# A nanobody against an SprT-like domain protein

The target is an SprT-like domain-containing protein from Endozoicomonadaceae. Its binding site is mostly helical, with leucines among charged and polar side chains. All structures and binding outcomes here are computed, not measured.

Target sequence: MSSDLHQIQQRVIELYALAEQLLQRSFRKPYLRLDLKGETAGQAWIEKRQLRFNPVLLKENREHFLKQTVAHEVAHLLAYDIHGSRIRAHGREWQSIMTDVFQLPADRCHSYDTHRSGRRQWLYQCRCEGKTIALGTTRHNRYHKGTVYLCTTCKAPLKYYGRVQADSEET

Starting nanobody (VHH): QVQLVESGGGLVQPRGSLRLSCAASGFTDDPYFTSWYRQAPGKEREMVSTISGNGRITNYSDSVKGRFTISRDNAKNTVYLHMNSLKPEDTAVYYCNAFFYGGNPWGQGTQVTVSS

Modelled complex:
């Protein structure tokens, strides 16, 4: 296990121990990956029970990333586990976990969370290796009613893969 | 490094009251939460009460609900356990434990003895 992945794992263990002790219930810990690229700092994959993190942004912002960014993504999983799927990504449920459980800023009192908030995304896969495609709520609902969507690259039908709460690093 | 120091223990009569204090020093952030535990002779250590860093979440064991109140004073970095209606069964060493970013220290303990 890389030193970077180990540090994230230790922080996730700490955050789960904190949440379980304070909230008096158990929560299932996620699998961790350190494979994001670009400007996205982390992703919470709800149904896969997976957190993905950006190793470049971790190296460039280590203390803030471990303290704040990792907690941000764990809070998405906890909010879903506590409140179910009918919540907003950065709504009151997520905010209360950040502030009341993790004692961290979740206050989006500025435009950052409005500009960078993870929207509920419905992810689909095709035959392209490693590719996922996001659909909005309208197309997602039509999929469940029988609509077939095709990948523009490989022309294979899209298949539902999971829901994710994804956030870019805030500026 | 974070240090926790308990105080306020002592000998008290049944139905009496005591206030325990847990003073924290040597930290850069508020703790996620602070808890009181107790351990009576021959028994395992048990959780008594917990308060979150911003005070919005509190928990009590069933044995102390309605009799004990946990509170915090962030200006003094101190958590209090207000113990009322004390019973001989409350006799124990009371320990403070805080959960900080990167640490989970314990205090040294303070003895509470409720005379029978």
């Amino acid at each position: 296990m890389s030193s970077d992945l180990h540090q994230i794992q230790q922080r996730v263990i700490e955050l789960y121990a904190l949440a379980e002790q304070l909230l008096q219930r158990s929560f299932r810990k996620p699998y961790l990956r350190l494979d994001l690229k670009g400007e996205t700092a982390g992703q919470a994959w709800i149904e896969k029970r997976q957190l993905r993190f950006n190793p470049v942004l971790l190296k460039e912002n280590r203390e803030h990333f471990l303290k704040q960014t990792v907690a941000h993504e764990v809070a998405h999983l906890l909010a879903y586990d506590i409140h179910g799927s009918r919540i907003r990504a950065h709504g009151r449920e997520w905010q209360s976990i950040m502030t009341d459980v993790f004692q961290l800023p979740a206050d989006r009192c500025h435009s950052y969370d409005t500009h960078r908030s993870g929207r509920r995304q419905w992810l689909y896969q095709c035959r392209c290796e490693g590719k996922t495609i996001a659909l909005g709520t309208t197309r997602h609902n039509r999929y469940h009613k029988g609509t077939v969507y095709l990948c523009t690259t490989c022309k294979a039908p899209l298949k539902y893969y999971g829901r994710v709460q994804a956030d870019s690093e805030e500026t | 490094q974070v240090q926790l120091v308990e105080s306020g223990g002592g000998l008290v009569q049944p139905r009496g009251s005591l206030r325990l204090s847990c003073a924290a020093s040597g930290f850069t952030d508020d703790p996620y939460f602070t808890s009181w535990y107790r351990q009576a002779p021959g028994k395992e250590r048990e959780m008594v009460s917990t308060i979150s860093g911003n005070g919005r979440i509190t928990n009590y064991s069933d044995s102390v609900k309605g009799r004990f109140t946990i509170s915090r004073d962030n200006a003094k970095n101190t958590v209090y356990l207000h113990m009322n209606s004390l019973k001989p069964e409350d006799t124990a060493v009371y320990y403070c434990n805080a959960f900080f970013y990167g640490g989970n220290p314990w205090g040294q303990g303070t003895q509470v003895t409720v005379s029978s």

Numbering is sequential along each chain rather than by an antibody scheme. Mutations are always in the binder, and each trial is compared with the parent sequence, the best design up to that point.

## Trial 1: p.Asp29Phe + p.Asp30Gly

For p.Asp29Phe + p.Asp30Gly, predicted binding deteriorates sharply versus the parent sequence. Both positions lie in CDR1, where Asp29 forms a salt bridge with target Lys67 and Asp30 has no stable contact. Phenylalanine cannot form that bridge, and glycine may loosen the loop, but the variant cannot be placed reliably, so the cause is uncertain.

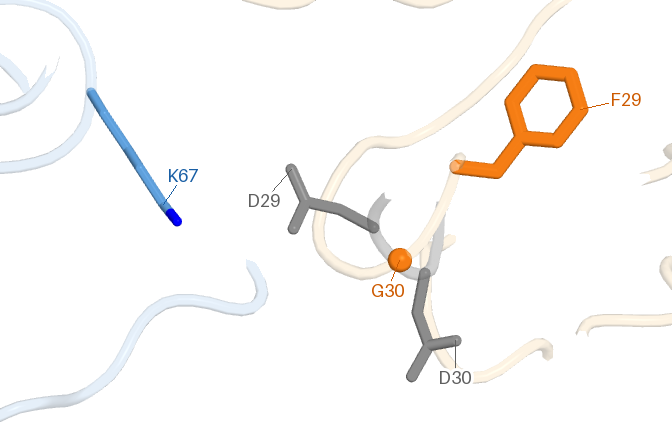
p.Asp29Phe + p.Asp30Gly near target Lys67, with old side chains gray, new ones orange and target residues blue. These views use one predicted model apiece and draw its polar contacts as dashes; only those that persist from model to model count as bonds in the text.

## Trial 2: p.Ile57Val + p.Gly103Leu

Binding-wise, the p.Ile57Val + p.Gly103Leu variant is predicted to be impaired. In CDR2, Ile57 rests against target Leu22 and Asp100, while the shorter valine reaches only Leu22. In CDR3, Gly103 grazes target Glu14 and leucine finds no lasting partner. Reduced packing may contribute, despite some new contacts nearby.

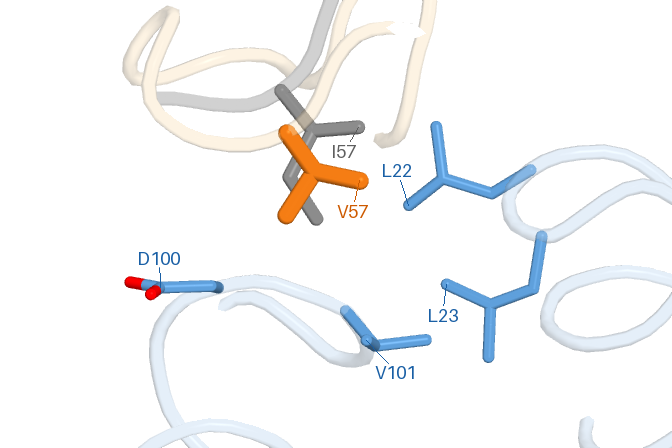
p.Ile57Val with target Leu22, Leu23, Asp100 and Val101.

## Trial 3: p.Gly53Pro + p.Phe100Asn

With p.Gly53Pro + p.Phe100Asn in place, the binder is predicted to underperform the parent sequence badly, and its pose changes. CDR2 Gly53 skims target Gln103, whereas proline lies against target Asp100. CDR3 position 100 loses its faint contact with target Glu14. Proline's rigid backbone may distort CDR2, though either mutation could be responsible.

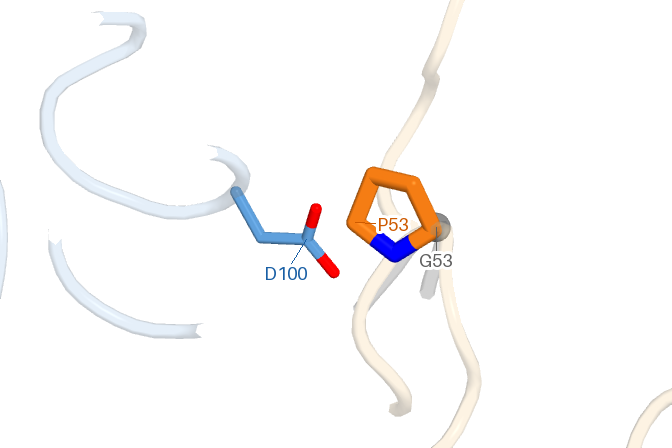
p.Gly53Pro beside target Asp100, with the old binder overlaid on the new pose.

## Trial 4: p.Asp29Phe + p.Ser52Arg

In the p.Asp29Phe + p.Ser52Arg variant, the modelled interaction is greatly weakened, and no dependable pose emerges. Binder Asp29 again gives up the charge that pairs with target Lys67. CDR2 Ser52 sits against target Leu22, where a long, charged arginine probably fits poorly.

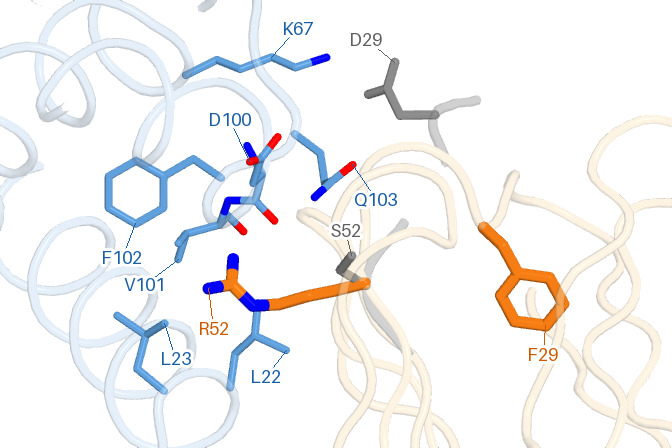
p.Asp29Phe + p.Ser52Arg overlaid on the parent's pose, near target Leu22, Lys67 and Asp100.

## Trial 5: p.Gly53Leu + p.Gly103Leu

Following p.Gly53Leu + p.Gly103Leu, the binder is predicted to bind more weakly. Binder Leu53 presses on target Gln103, which glycine only brushed, while binder Leu103 loses the light touch on target Glu14. Binder Asp29, Tyr32 and Asn54 lose polar bonds to target Lys67, Arg11 and Gln103 respectively, suggesting that the added bulk shifts the loops.

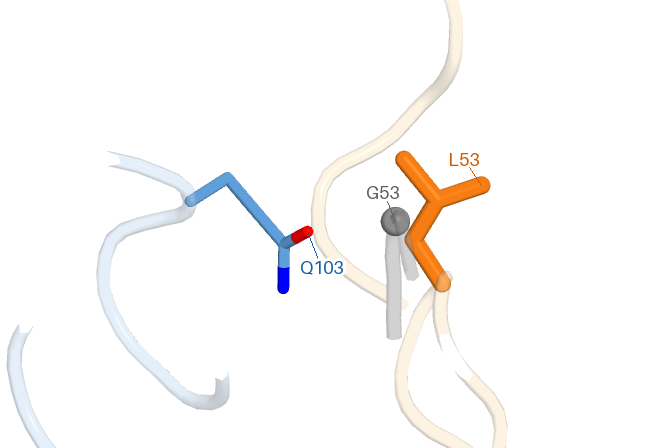
p.Gly53Leu beside target Gln103.

## Trial 6: p.Asp29Gly + p.Phe99Met

Following p.Asp29Gly + p.Phe99Met, the binder is expected to bind more tightly, and this becomes the parent sequence. Binder Gly29 abandons the salt bridge to target Lys67, so that bridge appears dispensable here. In CDR3, Phe99 covers target Glu14, Leu18 and Gln21, and methionine keeps Glu14 and Leu18. Binder Ser35 gains a hydrogen bond to target Gln21, while binder Asn54 loses one to target Asp100. Flexible methionine may let the interface resettle, but neither mutation is tested alone.

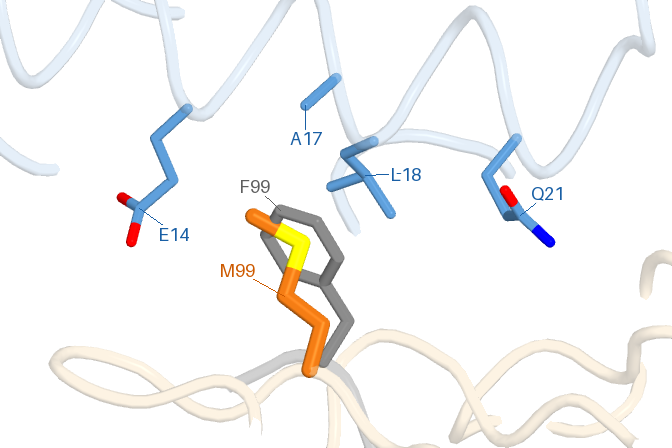
p.Phe99Met with target Glu14, Ala17, Leu18 and Gln21.

## Trial 7: p.Phe33Ala + p.Phe100Val

For p.Phe33Ala + p.Phe100Val, predicted binding improves, and both mutations carry forward. CDR1 Phe33 lies on target Leu18 and Gln21, whereas alanine meets Leu22. Binder Val100 just grazes target Glu14, where phenylalanine now has no steady contact. Binder Thr50 and Ile57 gain packing on target Leu22 and Leu23 respectively, and binder Asn54 recovers its bond to target Asp100, although some other hydrogen bonds go. Removing bulky rings plausibly lets the helix sit closer.

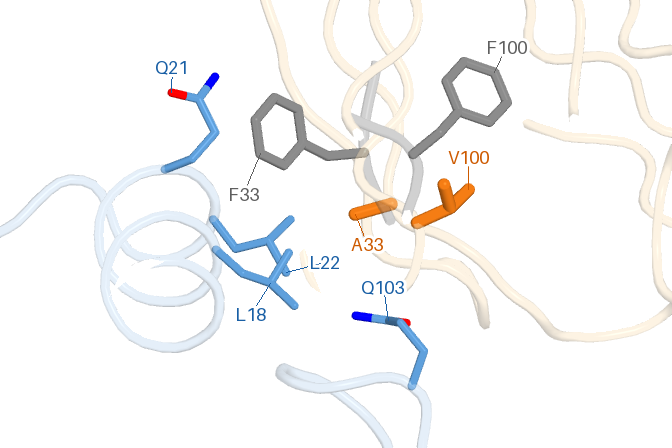
p.Phe33Ala + p.Phe100Val with target Leu18, Gln21, Leu22 and Gln103.

## Trial 8: p.Gly29Asp + p.Tyr32Ser

Binding-wise, the p.Gly29Asp + p.Tyr32Ser variant is predicted to be improved, making it the parent sequence. Binder Asp29 restores the salt bridge to target Lys67. In CDR1, Tyr32 by now only skims target Gln103, while serine nestles against Leu18 and Gln103 and hydrogen-bonds to the backbone of target Phe102. Binder Thr50 and Asn59 regain hydrogen bonds to target Gln21. The restored charge and the compact hydroxyl side chain may both help.

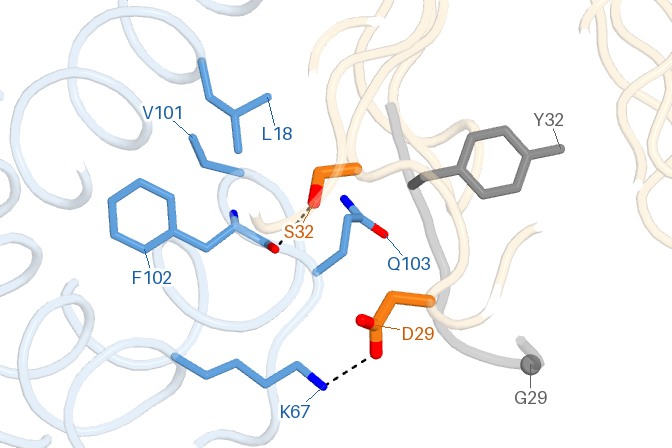
p.Gly29Asp + p.Tyr32Ser with target Leu18, Lys67, Phe102 and Gln103.

## Trial 9: p.Asn54Leu + p.Gly102Asp

With p.Asn54Leu + p.Gly102Asp in place, the binder is predicted to fall far short of the parent sequence. CDR2 Asn54 hydrogen-bonds to target Asp100 and, through its backbone, to Gln103; leucine makes only glancing contact. CDR3 Gly102 has a backbone hydrogen bond to target Glu14, which aspartate loses, perhaps because the like charges repel. Either loss could matter.

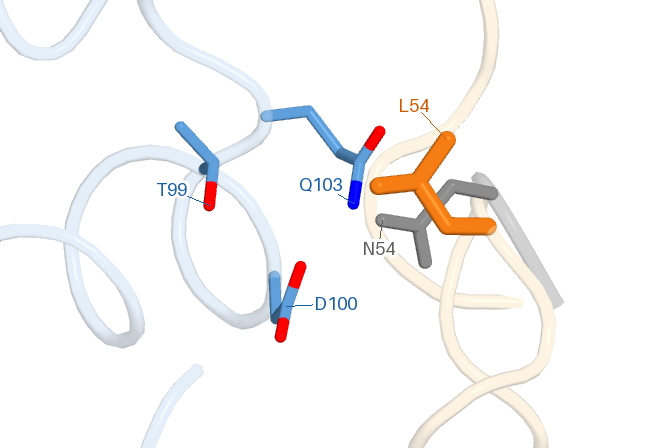
p.Asn54Leu with target Thr99, Asp100 and Gln103.

## Trial 10: p.Met99Phe + p.Val100Leu

In the p.Met99Phe + p.Val100Leu variant, the predicted interaction is about the same, and the parent sequence stays. Binder Phe99 covers target Ala17, Leu18 and Gln21 just as methionine now does. Binder Leu100, like valine, hardly reaches target Glu14. Both positions seem to tolerate these hydrophobic exchanges.

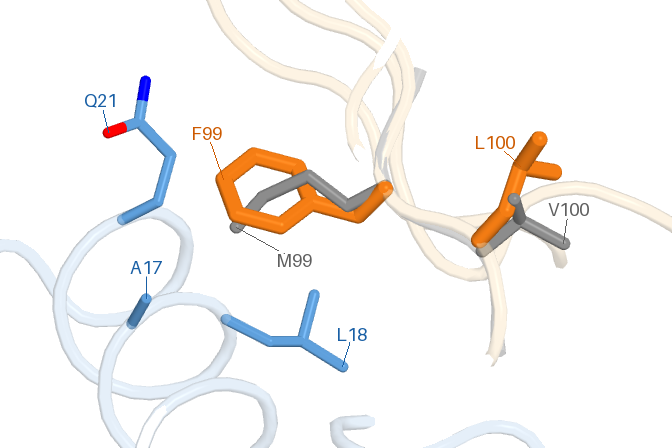
p.Met99Phe + p.Val100Leu with target Ala17, Leu18 and Gln21.

## Trial 11: p.Asp29Ile + p.Ile57Leu

Following p.Asp29Ile + p.Ile57Leu, the binder is predicted to bind more weakly. Binder Ile29 loses the bridge to target Lys67 without gaining another contact. Binder Leu57 keeps isoleucine's partners, target Leu22, Asp100 and Val101, but binder Ser32 and Asn54 stop packing against target Gln103. The missing charge or the altered branching could be the cause.

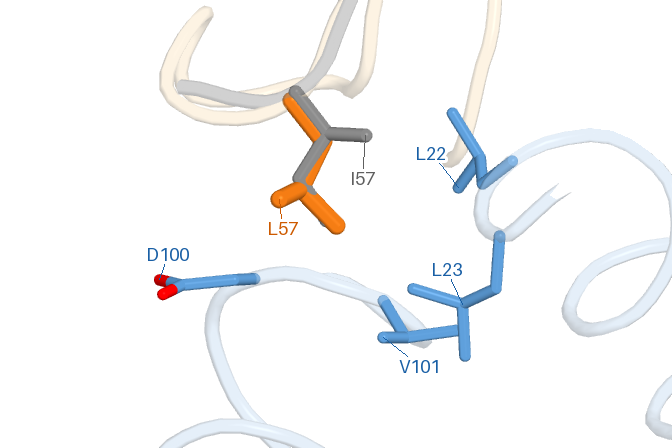
p.Ile57Leu with target Leu22, Leu23, Asp100 and Val101.

## Trial 12: p.Met99Phe + p.Tyr101Phe

Following p.Met99Phe + p.Tyr101Phe, the binder is expected to bind about as tightly as the parent sequence, which is retained. Binder position 99 again keeps its contacts. In CDR3, Phe101 lies against target Arg11, Leu66 and Lys67 as tyrosine does, suggesting that the hydroxyl adds little to the ring.

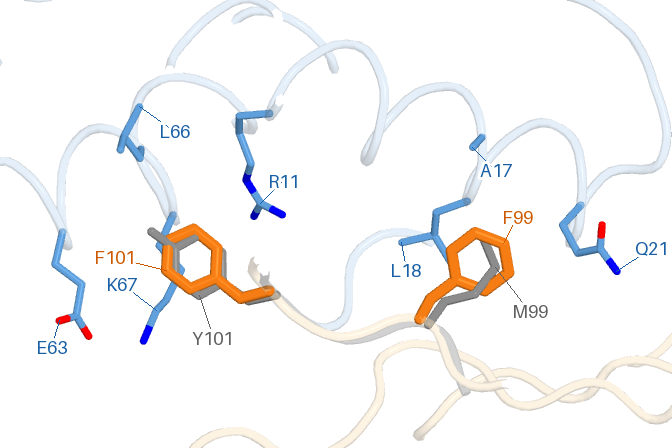
p.Met99Phe + p.Tyr101Phe with target Arg11, Leu18, Gln21, Leu66 and Lys67.

## Trial 13: p.Asn54Asp + p.Tyr101Gly

For p.Asn54Asp + p.Tyr101Gly, predicted binding deteriorates severely, and the pose is unreliable. Aspartate at binder position 54 replaces a hydrogen-bond donor with a negative charge that would face target Asp100. Glycine at binder position 101 removes the ring that covers target Arg11, Leu66 and Lys67. Both are plausible causes.

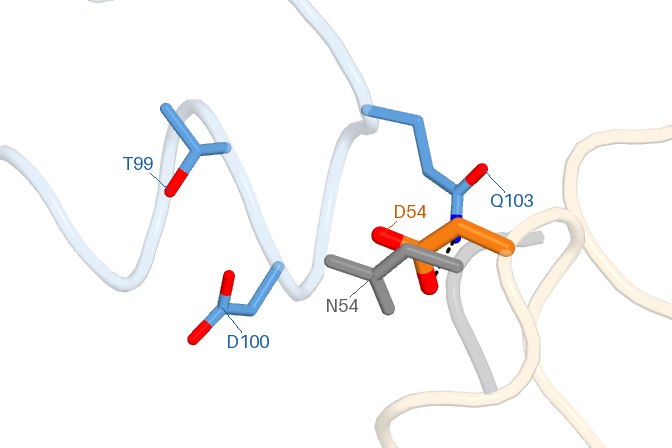
p.Asn54Asp with target Thr99, Asp100 and Gln103.

## Trial 14: p.Asn54Gly + p.Tyr101Asn

Binding-wise, the p.Asn54Gly + p.Tyr101Asn variant is predicted to be impaired. Binder Gly54 keeps the backbone hydrogen bond to target Gln103 but loses the bond to Asp100. Binder Asn101 gives up the ring's packing and merely brushes target Glu14. Binder Ser32 also loses its bond to target Phe102. The surviving backbone bond may explain why the drop is milder than in trial 13.

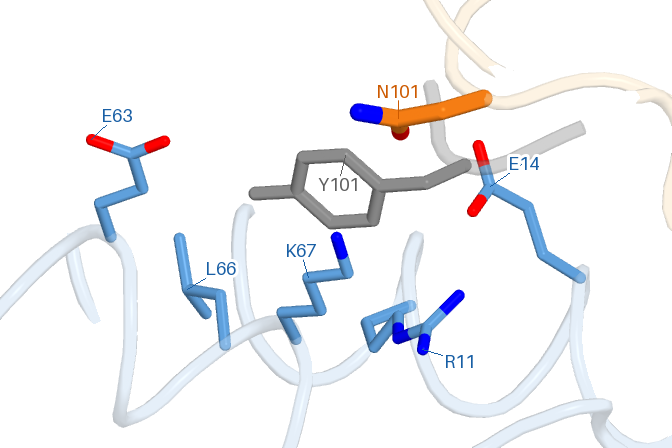
p.Tyr101Asn with target Arg11, Glu14, Leu66 and Lys67.

## Trial 15: p.Ser52Arg + p.Gly53Leu

With p.Ser52Arg + p.Gly53Leu in place, the binder is predicted to underperform the parent sequence by a wide margin, with no trustworthy pose. The original small CDR2 residues lie against target Leu22 and near Gln103 respectively, so crowding is a likely explanation.

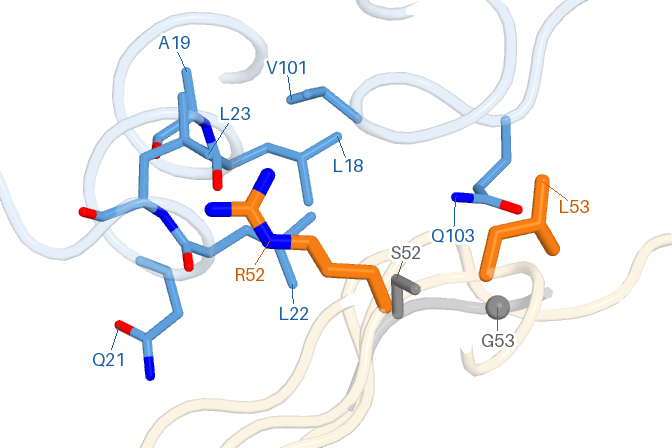
p.Ser52Arg + p.Gly53Leu overlaid on the parent's pose, near target Leu22, Val101 and Gln103.

## Overall best design

The best design comes from trial 8 and carries p.Tyr32Ser + p.Phe33Ala + p.Phe99Met + p.Phe100Val relative to the start. Its predicted binding is far better than the starting nanobody's, and its interface is modelled confidently.

Final sequence: QVQLVESGGGLVQPRGSLRLSCAASGFTDDPSATSWYRQAPGKEREMVSTISGNGRITNYSDSVKGRFTISRDNAKNTVYLHMNSLKPEDTAVYYCNAMVYGGNPWGQGTQVTVSS

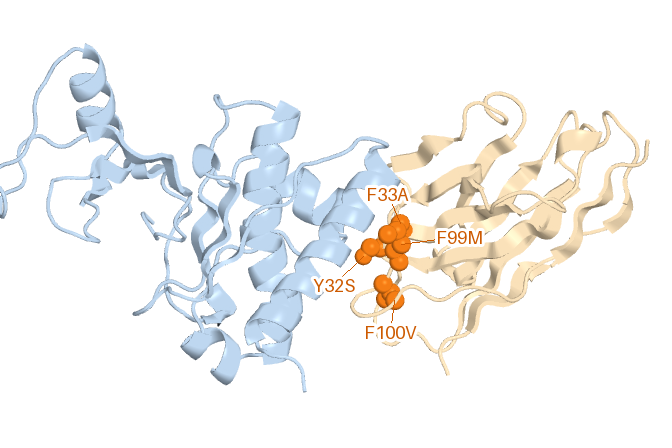
The final complex, with the target pale blue, the binder pale orange and side chains that differ from the start as orange spheres.

## What this target wants from a binder

Every trial pairs mutations, so single-position preferences are inferences. Around target Leu18, Gln21 and Leu22, the predictions favor small binder residues (Ser32, Ala33, Ser52), isoleucine at 57, and methionine or phenylalanine at 99. Binder Ser35, Thr50, Asn59 and framework Tyr37 supply hydrogen bonds to target Gln21.

At the edges, they favor binder Asn54 bonding to target Asp100 and Gln103, an aromatic ring at binder position 101 against target Arg11, Leu66 and Lys67, and binder Gly102 beside target Glu14. Binder Asp29 usefully pairs with target Lys67, though one improved design lacks it. Binder position 100 accepts valine or leucine.

The predictions disfavor variants with arginine at binder position 52, proline or leucine at 53, large hydrophobic residues at 29, leucine at 103, or no ring at 101. Acidic residues at 54 or 102, facing the target's own acids, are also best avoided.